# Ferredoxin and a nanobody: reading an interface one mutation at a time

The target is a ferredoxin from Alteromonadaceae, and the binder is a nanobody. Residues are numbered sequentially along each chain.

Target sequence: MKHKVKIEPAGLEFEAEEFDSILEAAEKAGIDFPYRCRQGVCTACVCINKNGGKVSYGDMPPVITPDEEEKGYTFCCIGHALSDLVLYHPNIEK

Starting binder sequence: QVQLVESGGGLVQAGGSLRLSCAASGFTGRIIDMAWYRQAPGKEREWVAAINRELEFTRYADSVKGRFTISRDNAKNTVYLQMNSLKPEDTAVYYCNVMGRDRSGGIPEYWGQGTQVTVSA

Structure prediction before any mutation:
């Protein structure tokens, strides 16, 4: 199952299979996506989910407060797209 | 050339506090993420805390959560680590790490030289 991921403000788009993390999908598309840990514990891969799109972390959810979840903070290194997504990250460029 | 200048380390009694600073200079692109790591004698270097510069999103290792606070001053490209309720187990060399985007589109990481923190019982 493929979903479209759009990164704002740059306007980047790529496809993400549900079995790939968002980070893995970006790497397959040749996009330099920031990361450090790949484990959902640091800050480097975080984007803001702008569109109410669905992201699954499976059995390994990140530790996130209710306020952070409501703001849409999304760990792209372990999150999987389950719908089309619009993500905000000012430092991801083509 | 990028330079990271760390300061604030030292010797402190258990229960005490220290504040580390790391000033970044020489970047020609954007700083994305700033972090602190530490390495104790005989152990692997471990991540301590990080802050995403533009999103102001912070995270901490479990071993320091509630005791350490990372913050930044974007005007000075400086990251801080306020360390409270220090324990002998926090004894380590603390390293600043900065991730930035260069002009060619890469995302290099840069490391400081480290500053020693020693916590006596």
């Amino acid at each position: 199952m493929k979903h479209k991921v759009k990164i704002e403000p740059a306007g980047l788009e790529f496809e993400a299979e549900e079995f790939d993390s968002i980070l893995e999908a970006a790497e397959k598309a040749g996009i330099d996506f920031p990361y450090r840990c790949r484990q959902g514990v640091c800050t480097a891969c975080v984007c803001i989910n702008k569109n109410g799109g669905k992201v699954s972390y499976g059995d390994m959810p990140p530790v996130i407060t209710p306020d952070e979840e409501e703001k849409g903070y999304t760990f792209c290194c372990i999150g999987h797209a389950l719908s089309d997504l619009v993500l905000y990250h000012p430092n991801i460029e083509k | 050339q990028v330079q990271l200048v760390e300061s604030g380390g030292g010797l402190v009694q258990a229960g005490g506090s220290l504040r580390l600073s790391c000033a970044a200079s020489g970047f020609t692109g954007r700083i994305i993420d700033m972090a602190w790591y530490r390495q104790a004698p005989g152990k692997e270097r471990e991540w301590v805390a990080a802050i995403n510069r533009e999103l102001e999103f912070t995270r901490y290792a479990d071993s320091v959560k509630g005791r350490f606070t990372i913050s930044r001053d974007n005007a000075k490209n400086t990251v801080y680590l306020q360390m409270n309720s220090l324990k002998p187990e926090d004894t380590a060399v603390y390293y600043c790490n900065v991730m930035g985007r260069d002009r060619s589109g890469g995302i290099p990481e840069y490391w400081g030289q480290g500053t020693q923190v020693t916590v006596s019982a």

Every structure and every binding effect described here is computed from structure-based predictions, not measured in an experiment.

## Leu55Phe

Claim: the Leu55Phe mutant and the working design, here the starting nanobody, bind the target about equally. True or false?

Prediction: False; the mutant binds better, and it becomes the working design. Binder residue 55 sits in CDR2. Leu55 touches the target's Val46, Cys47, Ile48 and Tyr88, and its backbone hydrogen-bonds to Tyr73. Phe55 gives up that hydrogen bond and the Cys47 contact, but reaches Tyr73, His89 and Pro90 while keeping Val46, Ile48 and Tyr88. A likely reason is that a larger, aromatic side chain covers more of this largely nonpolar patch.

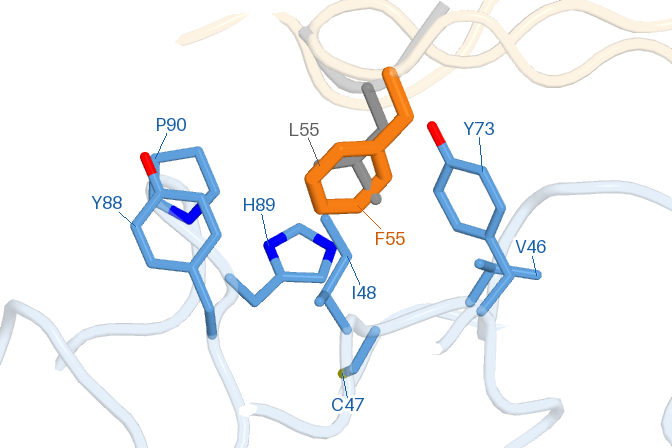
Close-up of the binder's Leu55Phe mutation, with the old side chain in gray, the new one in orange and the target's Val46, Cys47, Ile48, Tyr73, Tyr88, His89 and Pro90 in blue. The close-ups each come from a single predicted structure, whose polar contacts are dashed; the discussion ignores those that don't recur across predictions.

## Asn97Arg

Does Asn97Arg compromise binding relative to the working design?

Prediction: Yes, it compromises it badly, so the working design stays as it is. Asn97, in the binder's CDR3, hydrogen-bonds to the target's Arg36. With Arg97 in its place, the model finds no placement of the complex it can trust, so there are no new contacts to read. Charge offers a plausible reason: the mutation sets a positive side chain where its partner is already positive.

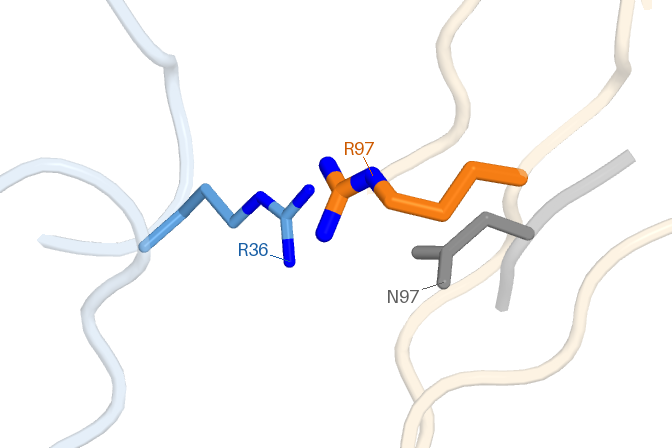
Close-up of the binder's Asn97Arg mutation, with the target's Arg36.

## Ile51Phe

Were the binder to carry Ile51Phe, how would it fare against the target relative to the working design?

Prediction: Likely worse, and the mutation is not kept. Residue 51 lies in CDR2, and both Ile51 and Phe51 make only marginal contact with the target's Thr43. The changes are among the neighbors. Binder Glu54 gains a hydrogen bond to target Asn91, and the backbone of Phe55 gains one to Tyr73. Against that, Ile32 loses Pro34, and Arg59 loses Val41 and Cys42. Perhaps the bulkier ring disturbs the residues around it.

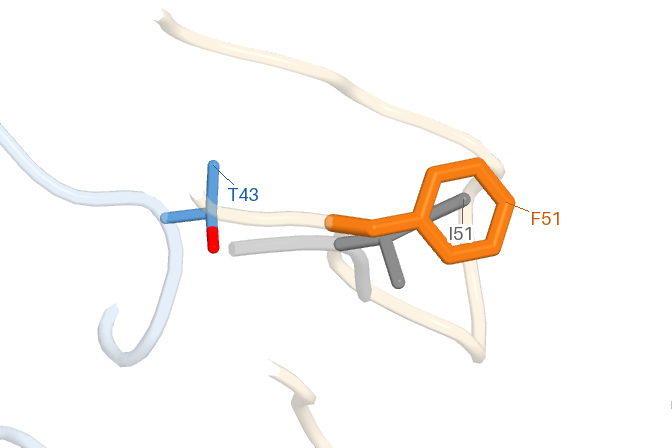
Close-up of the binder's Ile51Phe mutation, with the target's Thr43.

## Phe55Tyr

Claim: the Phe55Tyr mutant and the working design bind the target about equally. True or false?

Prediction: False; the mutant binds far worse, and Phe55 stays. Phe55 lies against the target's Val46, Ile48, Tyr73, Tyr88, His89 and Pro90. Tyrosine keeps the aromatic ring and adds a hydroxyl, yet the predicted complex no longer settles into a dependable arrangement. The added polarity may be poorly tolerated in this mostly nonpolar patch, though without a reliable pose that remains a guess.

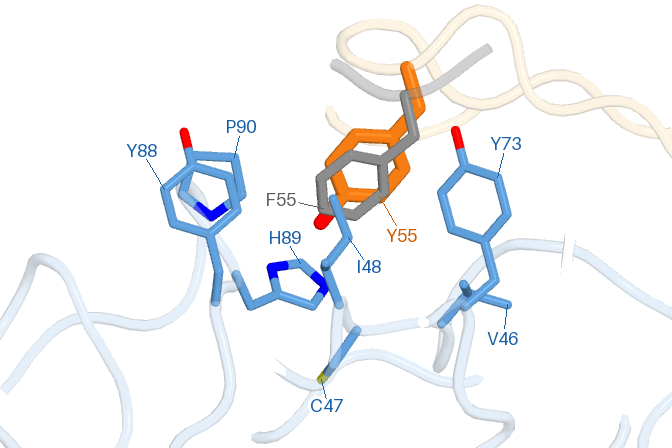
Close-up of the binder's Phe55Tyr mutation, with the target's Val46, Cys47, Ile48, Tyr73, Tyr88, His89 and Pro90.

## Arg59Trp

Does Arg59Trp compromise binding relative to the working design?

Prediction: Yes, severely, and the mutation is dropped. Arg59, at the end of CDR2, does several jobs: it forms a salt bridge with the target's Glu68, hydrogen-bonds to the backbone of Val63, and lies against Val41, Cys42 and Thr43. The Trp59 mutant has no trustworthy predicted pose. Tryptophan is large but uncharged, so it cannot replace the salt bridge, which probably contributes to the loss.

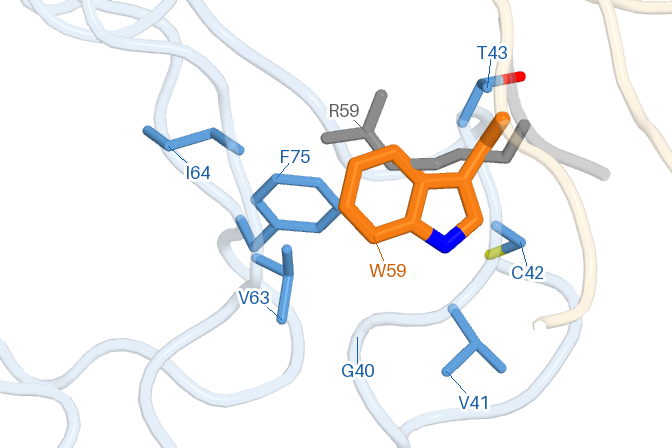
Close-up of the binder's Arg59Trp mutation, with the target's Gly40, Val41, Cys42, Thr43, Val63, Ile64 and Phe75.

## Asn52Thr

Were the binder to carry Asn52Thr, how would it fare against the target relative to the working design?

Prediction: Likely worse, so Asn52 remains. In CDR2, Asn52 only grazes the target's Thr43 in the working design, whereas Thr52 makes fuller contact with it. That local gain comes with losses at binder Asp33, which gives up its backbone hydrogen bond to Arg36 and its packing against Arg36 and Thr43. Binder Tyr37 picks up a hydrogen bond to Arg36. The weakened Asp33 contacts may outweigh the gains.

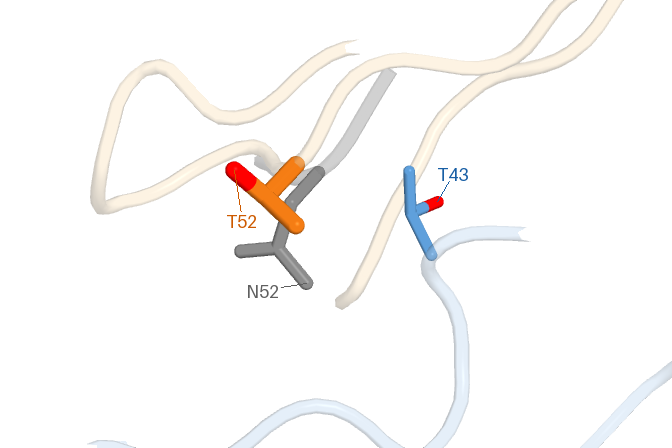
Close-up of the binder's Asn52Thr mutation, with the target's Thr43.

## Arg53Trp

Claim: the Arg53Trp mutant and the working design bind the target about equally. True or false?

Prediction: False; the mutant binds worse and is set aside. Residue 53 is in CDR2, but neither Arg53 nor Trp53 holds a lasting contact with the target. The differences appear elsewhere: binder Asp33 loses its backbone hydrogen bond to Arg36 and its packing on Thr43, Phe55 loses His89, and Tyr37 gains a hydrogen bond to Arg36. The effect seems indirect, and the contacts do not show how it arises.

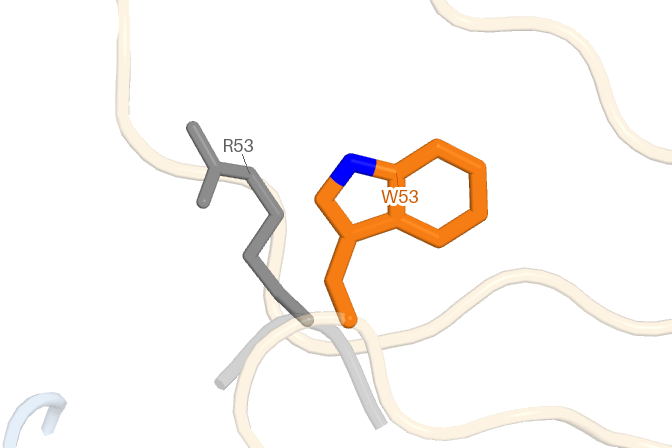
Close-up of the binder's Arg53Trp mutation, where no target residue is close enough to be drawn.

## Glu56Asp

Does Glu56Asp compromise binding relative to the working design?

Prediction: No, it roughly matches it; with no gain to bank, Glu56 is retained. This CDR2 residue hydrogen-bonds to the target's Tyr73 through its backbone. In the mutant, Asp56 has only a glancing contact with Tyr73, and binder Asp33 no longer packs on Arg36. Aspartate is shorter but keeps the negative charge, which may be why the swap is tolerated.

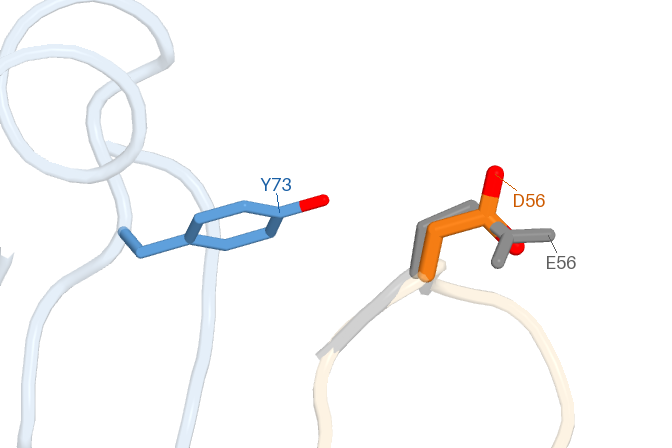
Close-up of the binder's Glu56Asp mutation, with the target's Tyr73.

## Phe55Glu

Were the binder to carry Phe55Glu, how would it fare against the target relative to the working design?

Prediction: Likely far worse, and Phe55 stays once more. Its ring meets the target's Val46, Ile48, Tyr73, Tyr88, His89 and Pro90. For the Glu55 mutant, the model commits to no binding arrangement. The likely problem is a charged side chain taking the place of a nonpolar one against a largely nonpolar surface.

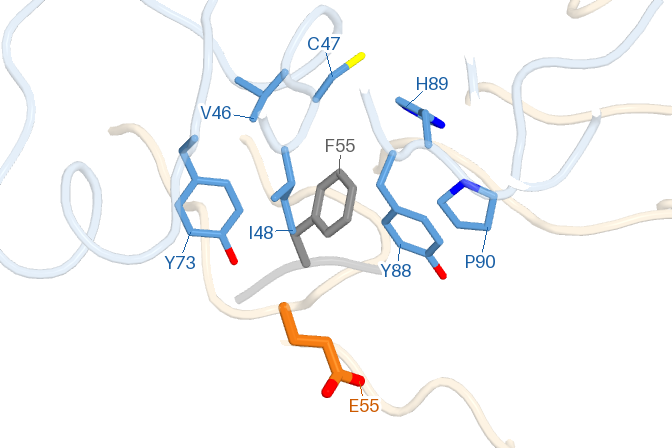
Close-up of the binder's Phe55Glu mutation, with the mutant laid onto the earlier design's pose, and the target's Val46, Cys47, Ile48, Tyr73, Tyr88, His89 and Pro90.

## Ile32Arg

Claim: the Ile32Arg mutant and the working design bind the target about equally. True or false?

Prediction: False; the mutant binds far worse and goes no further. Ile32, in CDR1, rests against the target's Pro34 and Asn91. Once Arg32 replaces it, the predicted pose is too uncertain to interpret. Swapping a compact nonpolar side chain for a long charged one probably sacrifices the fit against Pro34.

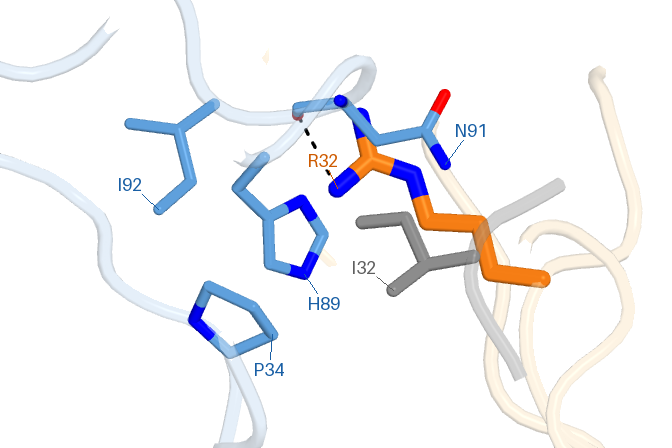
Close-up of the binder's Ile32Arg mutation, with the target's Pro34, His89, Asn91 and Ile92.

## Gly105Arg

Does Gly105Arg compromise binding relative to the working design?

Prediction: No, it's an improvement, and Arg105 joins the working design. Gly105, in CDR3, has only a fleeting contact with the target's Asp32, and Arg105 makes no stable contact at all. Elsewhere, binder Arg101 loses its hydrogen bond to the backbone of Asn91. Nothing in these contacts explains the gain, so it is best treated as an unexplained prediction.

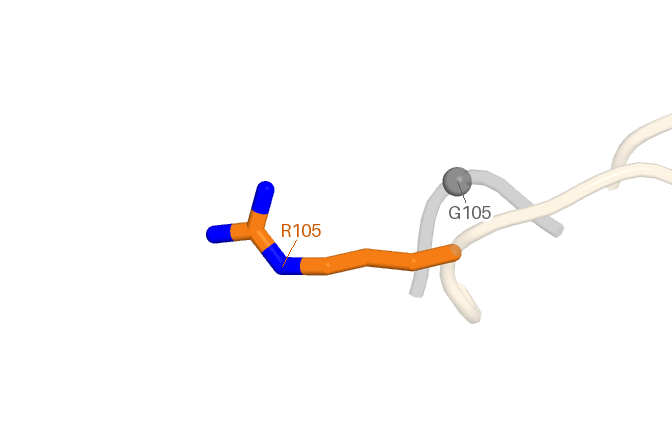
Close-up of the binder's Gly105Arg mutation, where no target residue is close enough to be drawn.

## Met99Glu

Were the binder to carry Met99Glu, how would it fare against the target relative to the working design?

Prediction: Likely worse, so Met99 is kept. This CDR3 residue lies across the target's Pro34, Arg36 and Ala44; Glu99 keeps only Arg36. Binder Asn52 gains a hydrogen bond to the backbone of Thr43, and the backbone of Phe55 gains one to Tyr73, without rescuing the mutant. Glutamate's charge is opposite to Arg36's, but that apparently does not repay the lost nonpolar contact.

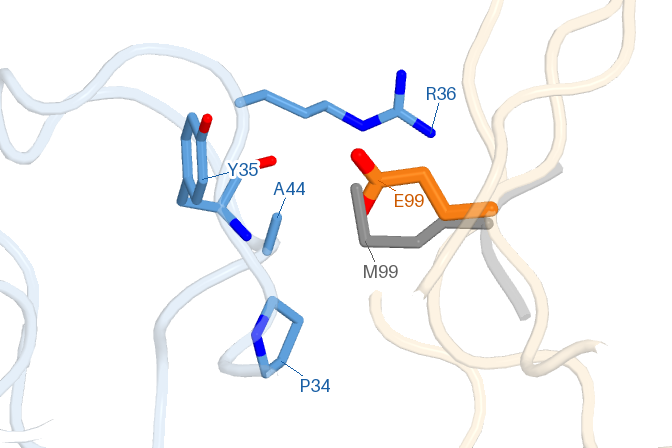
Close-up of the binder's Met99Glu mutation, with the target's Pro34, Tyr35, Arg36 and Ala44.

## Met99Trp

Claim: the Met99Trp mutant and the working design bind the target about equally. True or false?

Prediction: False; the mutant binds far worse, and Met99 holds its place. Like Glu99, Trp99 keeps Arg36 but loses Pro34 and Ala44. Binder Ile32 now reaches Ala44, Tyr37 hydrogen-bonds to Arg36, and Asn52 hydrogen-bonds to the backbone of Thr43. Meanwhile Asp33 loses its backbone hydrogen bond to Arg36 and its packing on Arg36 and Thr43. Tryptophan may simply be too bulky here.

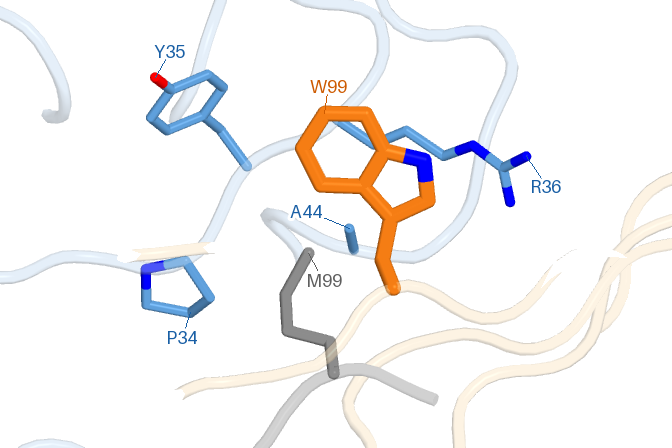
Close-up of the binder's Met99Trp mutation, with the target's Pro34, Tyr35, Arg36 and Ala44.

## Phe57Leu

Does Phe57Leu compromise binding relative to the working design?

Prediction: No, it's an improvement, and Leu57 is carried forward. Phe57, in CDR2, touches the target's Thr43, Val46, Glu68, Tyr73 and Phe75. Leu57 keeps all of these except Phe75, while binder Asn52 gains a hydrogen bond to the backbone of Thr43. The smaller side chain, still nonpolar, may fit this spot more comfortably, but the contacts alone do not settle the matter.

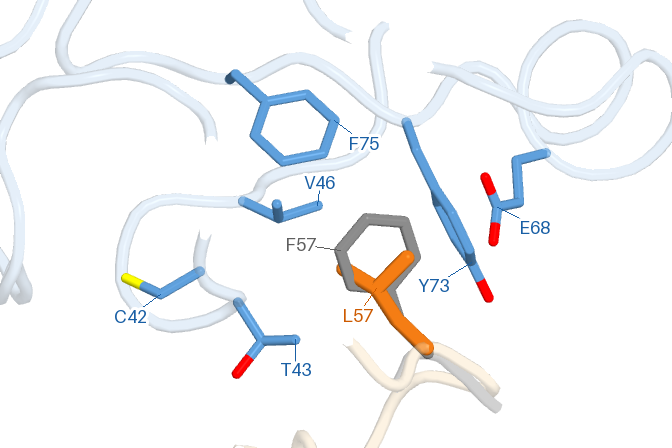
Close-up of the binder's Phe57Leu mutation, with the target's Cys42, Thr43, Val46, Glu68, Tyr73 and Phe75.

## Phe55Leu

Were the binder to carry Phe55Leu, how would it fare against the target relative to the working design?

Prediction: Likely far worse, so Phe55 stays. This restores the original residue, now alongside Arg105 and Leu57. Leu55 keeps Val46, Ile48 and Tyr88 and regains a backbone hydrogen bond to the target's Tyr73, but no longer packs against Tyr73, His89 or Pro90. Binder Arg101 gains a salt bridge with Glu93, while Glu56 loses its backbone hydrogen bond to Tyr73. The smaller, non-aromatic side chain probably covers too little of the patch.

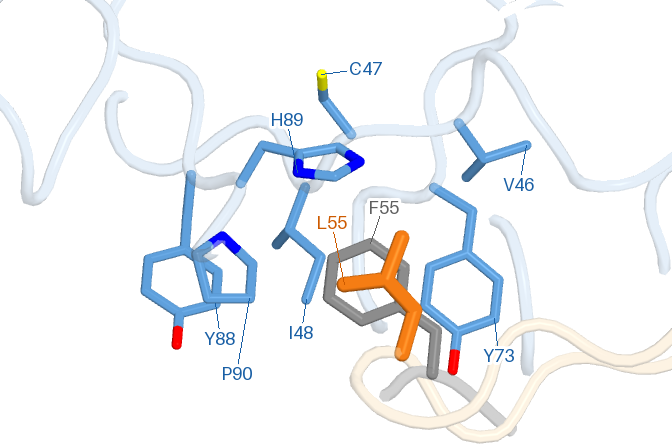
Close-up of the binder's Phe55Leu mutation, with the target's Val46, Cys47, Ile48, Tyr73, Tyr88, His89 and Pro90.

## Leu57Pro

Claim: the Leu57Pro mutant and the working design bind the target about equally. True or false?

Prediction: False; the mutant binds far worse, and Leu57 remains. Pro57 keeps the target's Glu68 and Tyr73 but loses Thr43 and Val46, and binder Ala50 also loses Thr43. Glu56 packs on Tyr73 but comes near Asp67, which carries the same negative charge. Asp33 gains a hydrogen bond to the backbone of Ala44. Proline's rigidity may be what this loop cannot absorb.

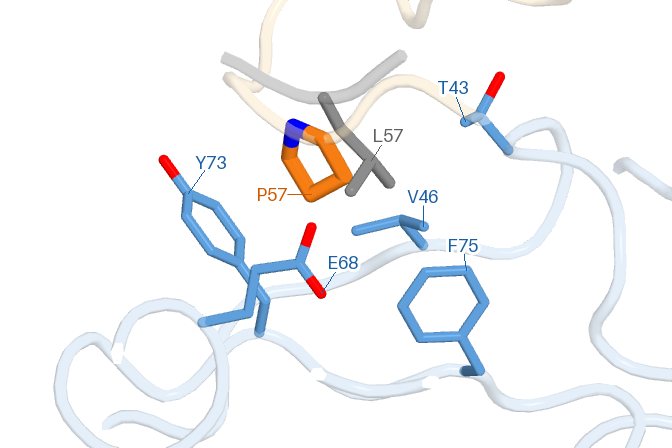
Close-up of the binder's Leu57Pro mutation, with the target's Thr43, Val46, Glu68, Tyr73 and Phe75.

## The final design

The best design overall is the starting nanobody with Leu55Phe + Gly105Arg + Phe57Leu. It is predicted to bind far better than the start, through an interface modeled with moderate confidence.

Final binder sequence: QVQLVESGGGLVQAGGSLRLSCAASGFTGRIIDMAWYRQAPGKEREWVAAINREFELTRYADSVKGRFTISRDNAKNTVYLQMNSLKPEDTAVYYCNVMGRDRSRGIPEYWGQGTQVTVSA

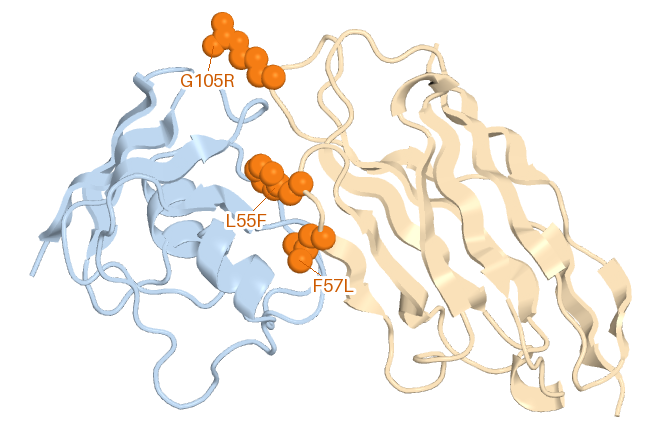
The whole final complex, with the target in pale blue, the binder in pale orange and the side chains that differ from the start as orange spheres.

## What this target wants from a binder

The predictions favor phenylalanine at binder position 55, against the target's Val46, Ile48, Tyr73, Tyr88, His89 and Pro90. Leucine, tyrosine and glutamate all fare worse there, so both size and a nonpolar character seem to matter. At 57, they favor leucine over phenylalanine and speak strongly against proline.

Around the target's Arg36, the modeled interface uses binder Asp33 and Glu109 for salt bridges and Asn97 for a hydrogen bond. Arginine at 97 is best avoided. Met99 suits the neighboring Pro34 and Ala44 better than glutamate or tryptophan, and Ile32 is preferable to arginine. Arg59, paired with the target's Glu68, looks worth keeping; tryptophan does not replace it.

Residues with little contact still deserve care: the changes tested at 51, 52 and 53 are all predicted to weaken binding. Position 56 accepts aspartate about as well as glutamate. Arginine at 105 is favored, but for no visible reason, so it is a weaker basis for a general rule.